A binder for this site on a bacterial MarR-family DNA-binding transcriptional regulator faces a mixed chemical problem. The surface is mostly helical, with methionine, leucine and aromatic side chains lying among lysines, glutamates and glutamines. The binder has to cover the greasy parts without stripping water from polar groups that then find no partner.

Target sequence: MKTNQNFSEISRAYSDTSMLMHEAIARKAGLSGTDHKYLGLIMKNGEMTAGKIAEVTGLTTGSVTGLIDRLEKKQLVRRKADKNDRRKVLIVPDEKKAMELLQPVFTELQKRTQELIHTFSQKELDAIMSYLLSATEIMKTLTNDLKK

Starting binder, a 126-residue nanobody (VHH): QVQLVESGGGLVQPGGSLRLSCAASGFSSSSNGHGIMGWFRQAPGQGLEAVAAITLLGGSTYYADSVKGRFTISRDNSKNTLYLQMNSLRAEDTAVYYCAAGSWDFFSFGGFFKYWGQGTLVTVSS

This is the structural model for those sequences.
Amino acid sequence: MKTNQNFSEISRAYSDTSMLMHEAIARKAGLSGTDHKYLGLIMKNGEMTAGKIAEVTGLTTGSVTGLIDRLEKKQLVRRKADKNDRRKVLIVPDEKKAMELLQPVFTELQKRTQELIHTFSQKELDAIMSYLLSATEIMKTLTNDLKK
Amino acid sequence: QVQLVESGGGLVQPGGSLRLSCAASGFSSSSNGHGIMGWFRQAPGQGLEAVAAITLLGGSTYYADSVKGRFTISRDNSKNTLYLQMNSLRAEDTAVYYCAAGSWDFFSFGGFFKYWGQGTLVTVSS
Repeated sequence: MKTNQNFSEISRAYSDTSMLMHEAIARKAGLSGTDHKYLGLIMKNGEMTAGKIAEVTGLTTGSVTGLIDRLEKKQLVRRKADKNDRRKVLIVPDEKKAMELLQPVFTELQKRTQELIHTFSQKELDAIMSYLLSATEIMKTLTNDLKK
Repeated sequence: QVQLVESGGGLVQPGGSLRLSCAASGFSSSSNGHGIMGWFRQAPGQGLEAVAAITLLGGSTYYADSVKGRFTISRDNSKNTLYLQMNSLRAEDTAVYYCAAGSWDFFSFGGFFKYWGQGTLVTVSS
């Protein structure tokens, strides 16, 4: 069995390849990789003010304005007046447009990953999931430590 | 724990109609929670095909070109049930139909749909 070096090389290749795949997906939708990332966060959280988007993303208010303008130009978000305070503007993701652009790629990804998962036993899948959960927690903890 | 249970499959003649139901338990659309549900199908010897999807908050729908105008996806939020109304059925619609649910996860390796039902068989035959 190979040592920590082999595991490290595989982990790095997975991380690098995942980043390249998501950049390619973003390019297919006409977005930079960064804007694709933040669109995903907006979709996940639903309609929000620009201030809430800044809080969720960690971006400055100027960067959030630029992001919103780029996404609105591509019809991926729109501005809407807040029902409770008409001076506030809500940023609303366009789920239909996002689905039209991304669904074909994510359907293909879903098909291929289902085929891959079926090549493993449940015990093997449990071990893989356990590793990934633990690795994710290590990264979260280190990220938080670096912010102090 | 999420469970999805399909029903409503069966044998129907070409041109007929069926309505599939999918009862979801343990899967809820919390306020501001965003999710997606859909129907997939797999004909004998074929790969998995996306049929229709619906967003849980906004209710936006998506249909494969092969079913547009014939199938309608809908959801009853109060009963946590997904439906697929299938009209003008054709022999090529014969398949096992699966209900699926998930979330808007742009960085998922496994696509948007995390949870799957056991499937219900639809046979369109004269």

Every gain, loss and tie below is a computed estimate, as is every structure, and none is measured. Residues are numbered sequentially along each chain, not by an antibody scheme. Each design is built on and compared with the best so far, called the reference.

## Design 1: G58→Q

G58→Q is predicted to make the binder more potent. Glycine at this CDR2 position offers only a backbone hydrogen bond to target E95. Glutamine keeps that bond, rests against E95 and adds hydrogen bonds to the backbone of target P93 and E95. A neutral amide long enough to reach the target's main chain plausibly explains the gain, and this design becomes the reference.

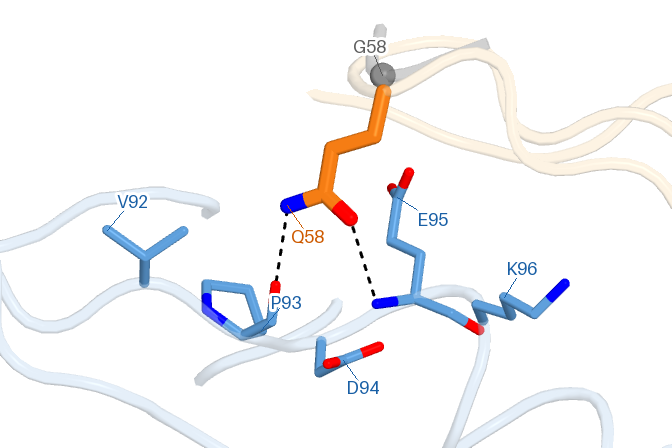
G58→Q near target P93 and E95, with the old side chain in gray, the new one in orange and target residues in blue. Only one of the repeated predictions is pictured each time, with dashes for its possible hydrogen bonds; the text counts only contacts that most of the models share.

## Design 2: F107→Q + F113→K

Set F107→Q + F113→K against the reference, and the predicted binding advantage goes heavily to the reference. Both positions are in CDR3, where F107 lies against target H22 and K37, and F113 against target Q110. The variant cannot be placed reliably, so its contacts are unknown. Trading rings for flexible polar chains probably costs packing, but the blame cannot be divided.

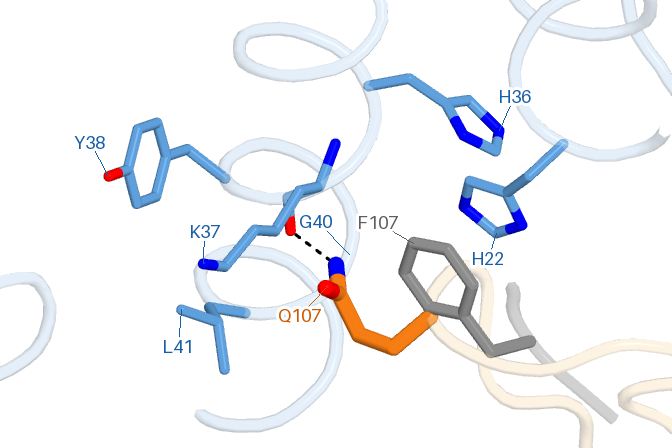
F107→Q beside target H22, H36 and K37.

## Design 3: F113→D

For binding, F113→D is expected to leave the binder far inferior to the reference. Phenylalanine covers target Q110 while its backbone hydrogen-bonds to that residue. No dependable arrangement emerges for the aspartate variant, but a short, charged side chain seems a poor substitute for a broad ring.

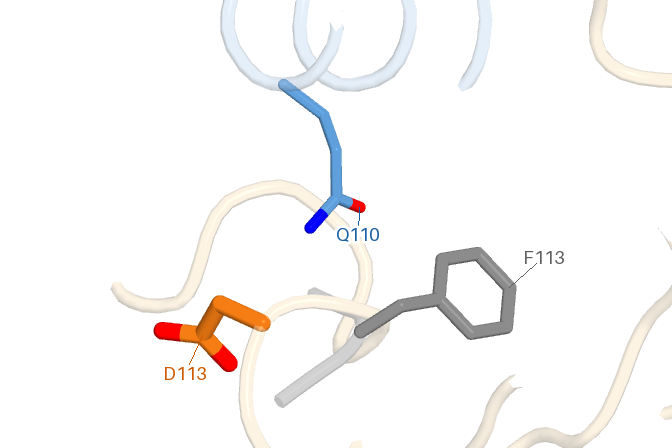
F113→D beside target Q110, with the variant overlaid on the earlier design's pose.

## Design 4: Q58→K

With Q58→K on the binder, modelled binding is sharply down. The hydrogen bonds to target P93 and E95 disappear, and lysine only grazes target V92 and E95. Binder S60 also loses target K96. You might expect lysine to suit a nearby glutamate, but no salt bridge appears, so the amide's fit to the backbone seems to matter more than charge.

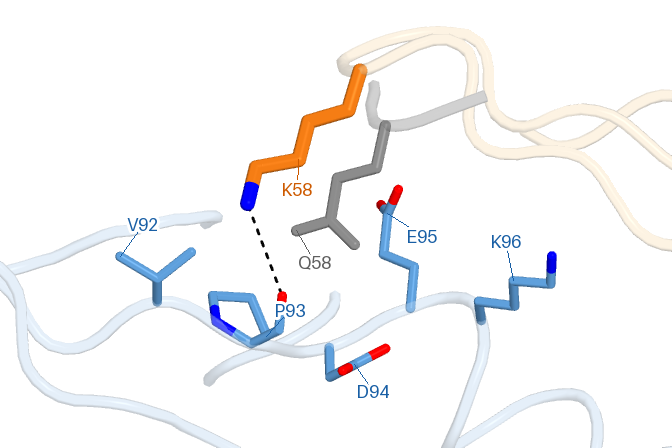
Q58→K beside target V92, P93 and E95.

## Design 5: F107→R + S108→T

F107→R + S108→T renders the binder much less potent in the prediction. Arginine still lies against target K37 and has a backbone hydrogen bond to target H22, but the ring's packing on H22 is gone. Binder S108 only brushes the target, and threonine finds no lasting contact. The whole binder shifts, losing contacts with target G46 and M99. A positive charge beside K37 may be responsible, though neither mutation is tested alone.

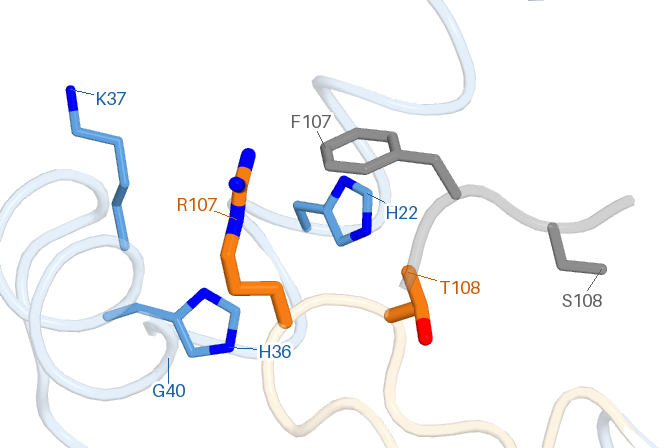
F107→R + S108→T near target H22 and K37, with the old binder overlaid on the new pose.

## Design 6: S60→A

S60→A versus the reference gives the computed binding advantage to the variant. Either residue at this CDR2 position sits against target K96, and elsewhere binder H34 loses target G46 and binder I36 loses target M99. These contacts do not explain the gain, although a methyl group may suit lysine's hydrocarbon stem better than a hydroxyl does. A60 joins Q58 in the reference.

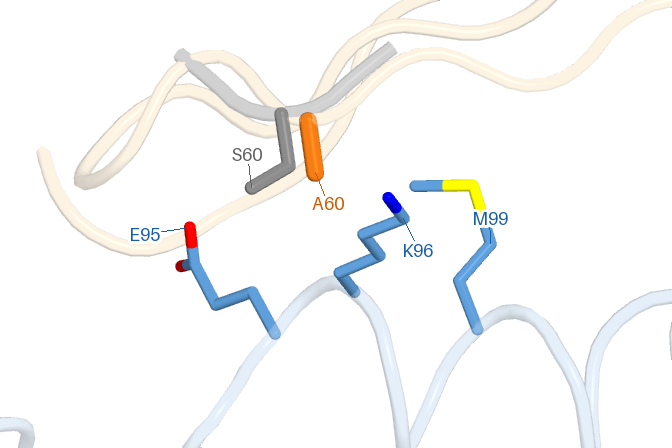
S60→A near target E95, K96 and M99.

## Design 7: G33→R

In predicted binding, G33→R puts the binder on par with the reference. Neither residue at this CDR1 position holds a contact with the target, so arginine probably stays in solvent. Binder W104 loses its hydrogen bond to target E95 at no evident cost. The reference keeps glycine.

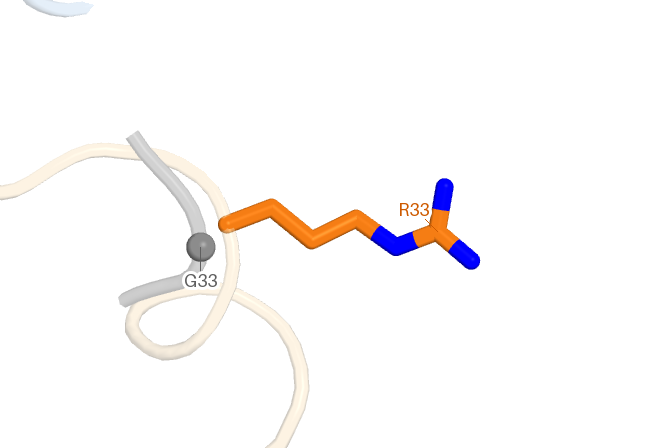
G33→R, with no target residue near enough to draw.

## Design 8: H34→G + F109→N

H34→G + F109→N sends predicted binding up. In CDR1, H34 touches target K44 and N45 and hydrogen-bonds to the K44 backbone, whereas glycine makes a bond between the two backbones at K44. In CDR3, F109 gives up packing against target L109 and T113, and asparagine instead hydrogen-bonds to target Y14, S18 and H22.

The backbones of binder S108 and F112 also gain bonds to target H22 and Q110, respectively. A small amide satisfying a polar cluster is an attractive explanation, but glycine may contribute too. Both mutations enter the reference.

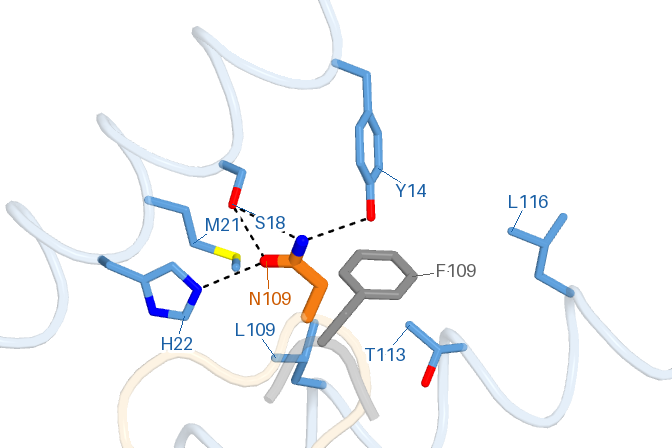
F109→N among target Y14, S18, H22, L109 and T113.

## Design 9: F113→Y

F113→Y is predicted to leave the binder neither more nor less potent. Tyrosine preserves both the packing and the backbone hydrogen bond at target Q110. The ring seems to be the useful part, with the hydroxyl adding little, and F113 stays.

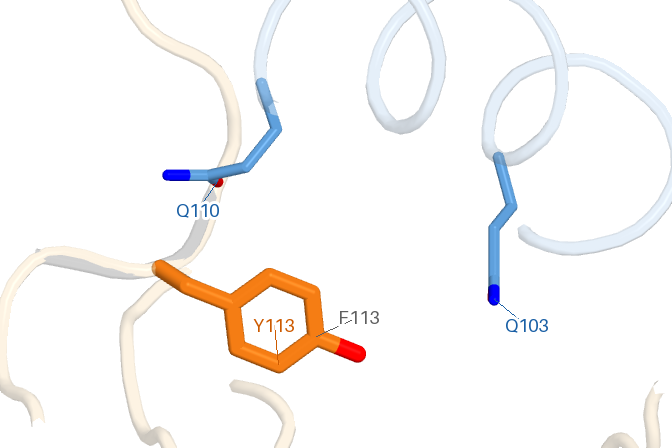
F113→Y near target Q103 and Q110.

## Design 10: N32→D

N32→D against the reference is a tie in modelled binding. This CDR1 asparagine only skims target K44 and N45, and aspartate skims just N45. The new charge forms no salt bridge with K44, and the mutation is not kept.

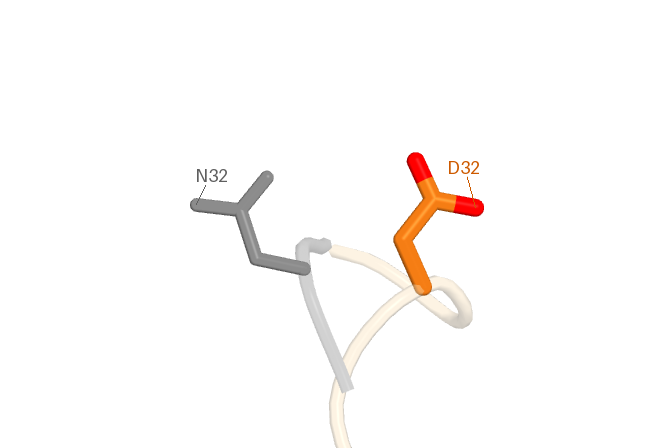
N32→D, with no target residue within drawing range.

## Design 11: G110→N

As far as binding goes, G110→N is expected to match the reference. The backbone hydrogen bond from this CDR3 position to target Q110 survives, and asparagine adds contact with target T113. There is apparently room for a side chain but little reward for this one, so glycine remains.

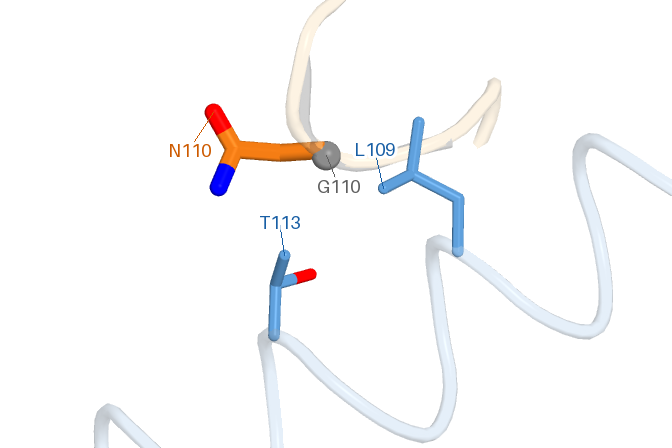
G110→N beside target L109 and T113.

## Design 12: L56→H + Q58→K

With L56→H + Q58→K in CDR2, computed binding is down. Leucine has only a glancing contact with target E95, and histidine has no steady contact at all. This time lysine stays against E95 and forms a salt bridge with target E47, but it also approaches the positive charges of target R78 and K80. Glutamine's bonds to the target backbone are lost again. That shared loss fits design 4, although histidine's part here is unresolved.

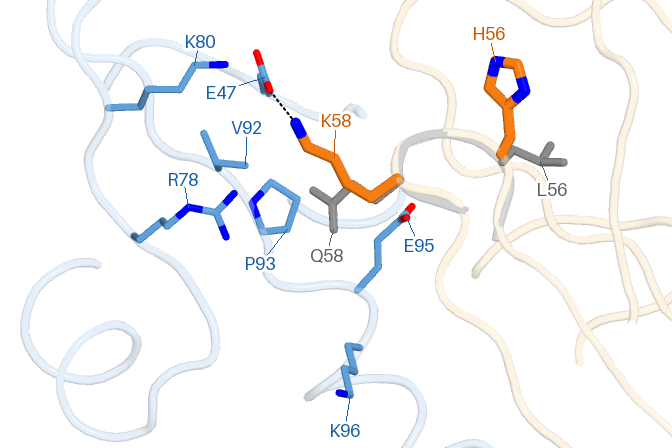
L56→H + Q58→K with target E47, R78, K80, P93 and E95.

## Design 13: I36→N

I36→N leaves the binder's predicted potency about where it was. In the reference, this CDR1 isoleucine is only marginally in touch with target M99 and Q103, and asparagine is just as marginal at M99. There is probably little hydrophobic contact to lose. The reference is unchanged.

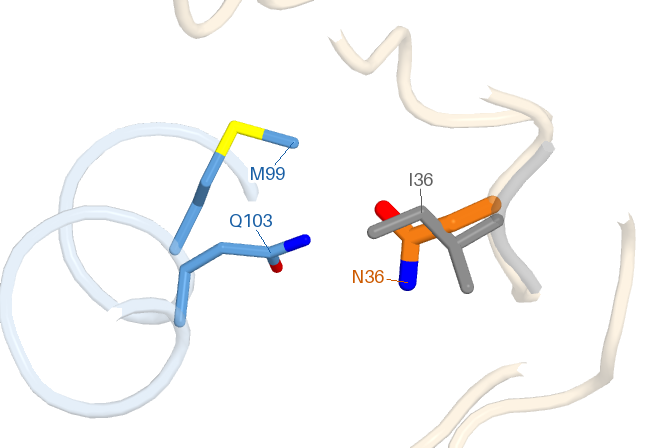
I36→N near target M99 and Q103.

## Design 14: F107→H

Between F107→H and the reference, computed binding is a draw. Histidine retains the packing and backbone hydrogen bond at target H22 but loses target K37, and binder F106 and N109 lose their bonds to H22. Given designs 2 and 5, this suggests that a flat ring against H22 is what matters, though both of those carry a second mutation. F107 stays.

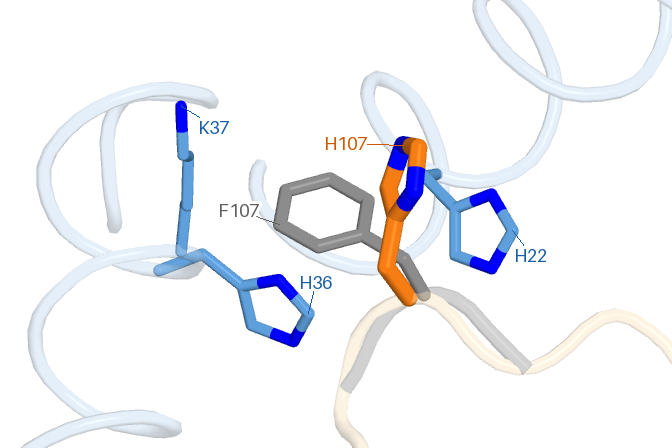
F107→H beside target H22, H36 and K37.

## Design 15: S108→V + N109→F

S108→V + N109→F is predicted to make binding inferior to the reference. Valine lacks serine's backbone hydrogen bond to target H22 and makes only faint contacts. Phenylalanine settles against target L109, T113 and L116, giving up the bonds to target Y14, S18 and H22. Backbone bonds from binder F107 and G110 also go, and a new salt bridge from binder D105 to target K44 does not appear to compensate. This supports the value of the polar network without isolating position 109.

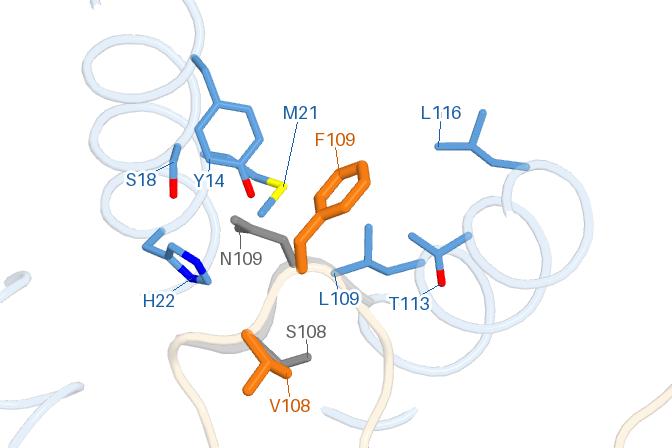
S108→V + N109→F among target Y14, S18, H22, L109 and T113.

## Design 16: F112→L

With F112→L, modelled binding is flat. Leucine at this CDR3 position still rests against the target's F106 and keeps the backbone hydrogen bond to target Q110. Hydrophobic bulk seems sufficient here without aromaticity, but the mutation is not carried forward.

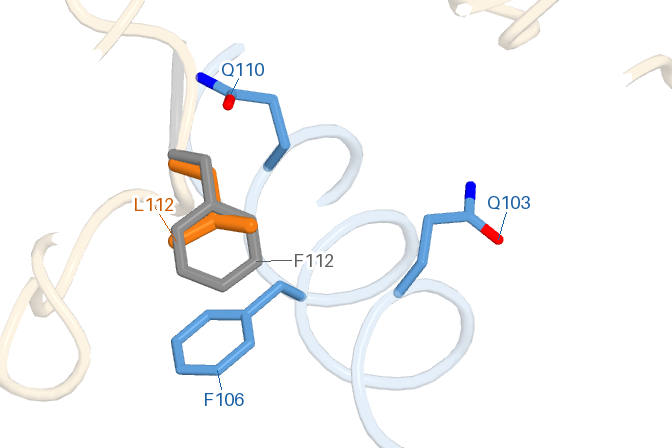
F112→L near target Q103, F106 and Q110.

## Design 17: F113→D

F113→D, now on the updated reference, is predicted to render the binder far less potent. Aspartate hardly reaches target Q110, losing both the packing and the backbone bond. Binder F40 also loses Q110, and binder F107 and S108 lose their backbone bonds to target H22. The ring may therefore help hold the wider CDR3 loop in position.

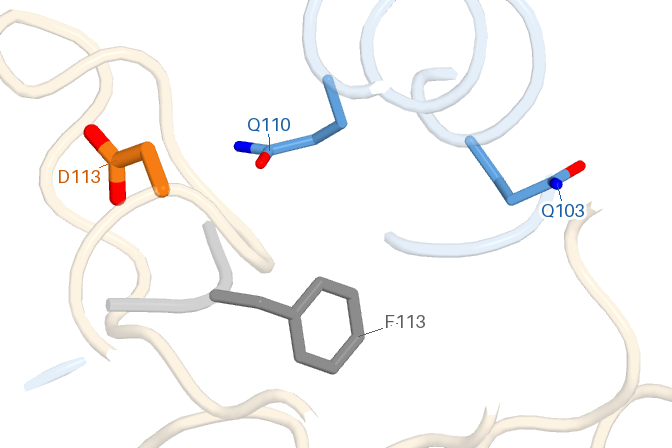
F113→D near target Q103 and Q110.

## What this target wants

The best overall is design 8, which carries H34→G + G58→Q + S60→A + F109→N. It is predicted to bind far better than the start, and its interface is modelled with confidence.

Final sequence: QVQLVESGGGLVQPGGSLRLSCAASGFSSSSNGGGIMGWFRQAPGQGLEAVAAITLLQGATYYADSVKGRFTISRDNSKNTLYLQMNSLRAEDTAVYYCAAGSWDFFSNGGFFKYWGQGTLVTVSS

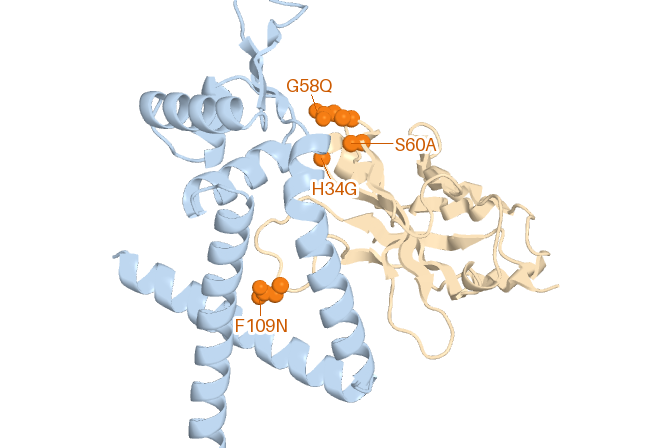
The whole final complex, with the target in pale blue, the binder in pale orange and side chains that differ from the start as orange spheres.

The predictions favor a CDR3 that combines hydrophobic packing with backbone hydrogen bonds to target H22 and Q110. Binder W104 lies against target M43, and binder F106 among target H36, L39, G40, M43 and L102, though neither position is varied here. On the binder, the preferred side chains are a ring at 107 (F or H), a large hydrophobe at 112 (F or L) and an aromatic at 113 (F or Y). Asparagine at 109, facing target Y14, S18 and H22, is favored in combination with binder G34.

In CDR2, they favor glutamine at 58 to reach the backbone of target P93 and E95, and alanine at 60 against target K96. The mutations tried at binder 32, 33, 36 and 110 make little difference.

The clearest things to avoid on the binder are aspartate at 113 and lysine at 58. The paired mutations that remove the ring at 107, or replace S108 and N109 with hydrophobes, also fare poorly. A new salt bridge appears to be a bad trade, in these predictions, when it comes at the expense of neutral hydrogen bonds that already fit.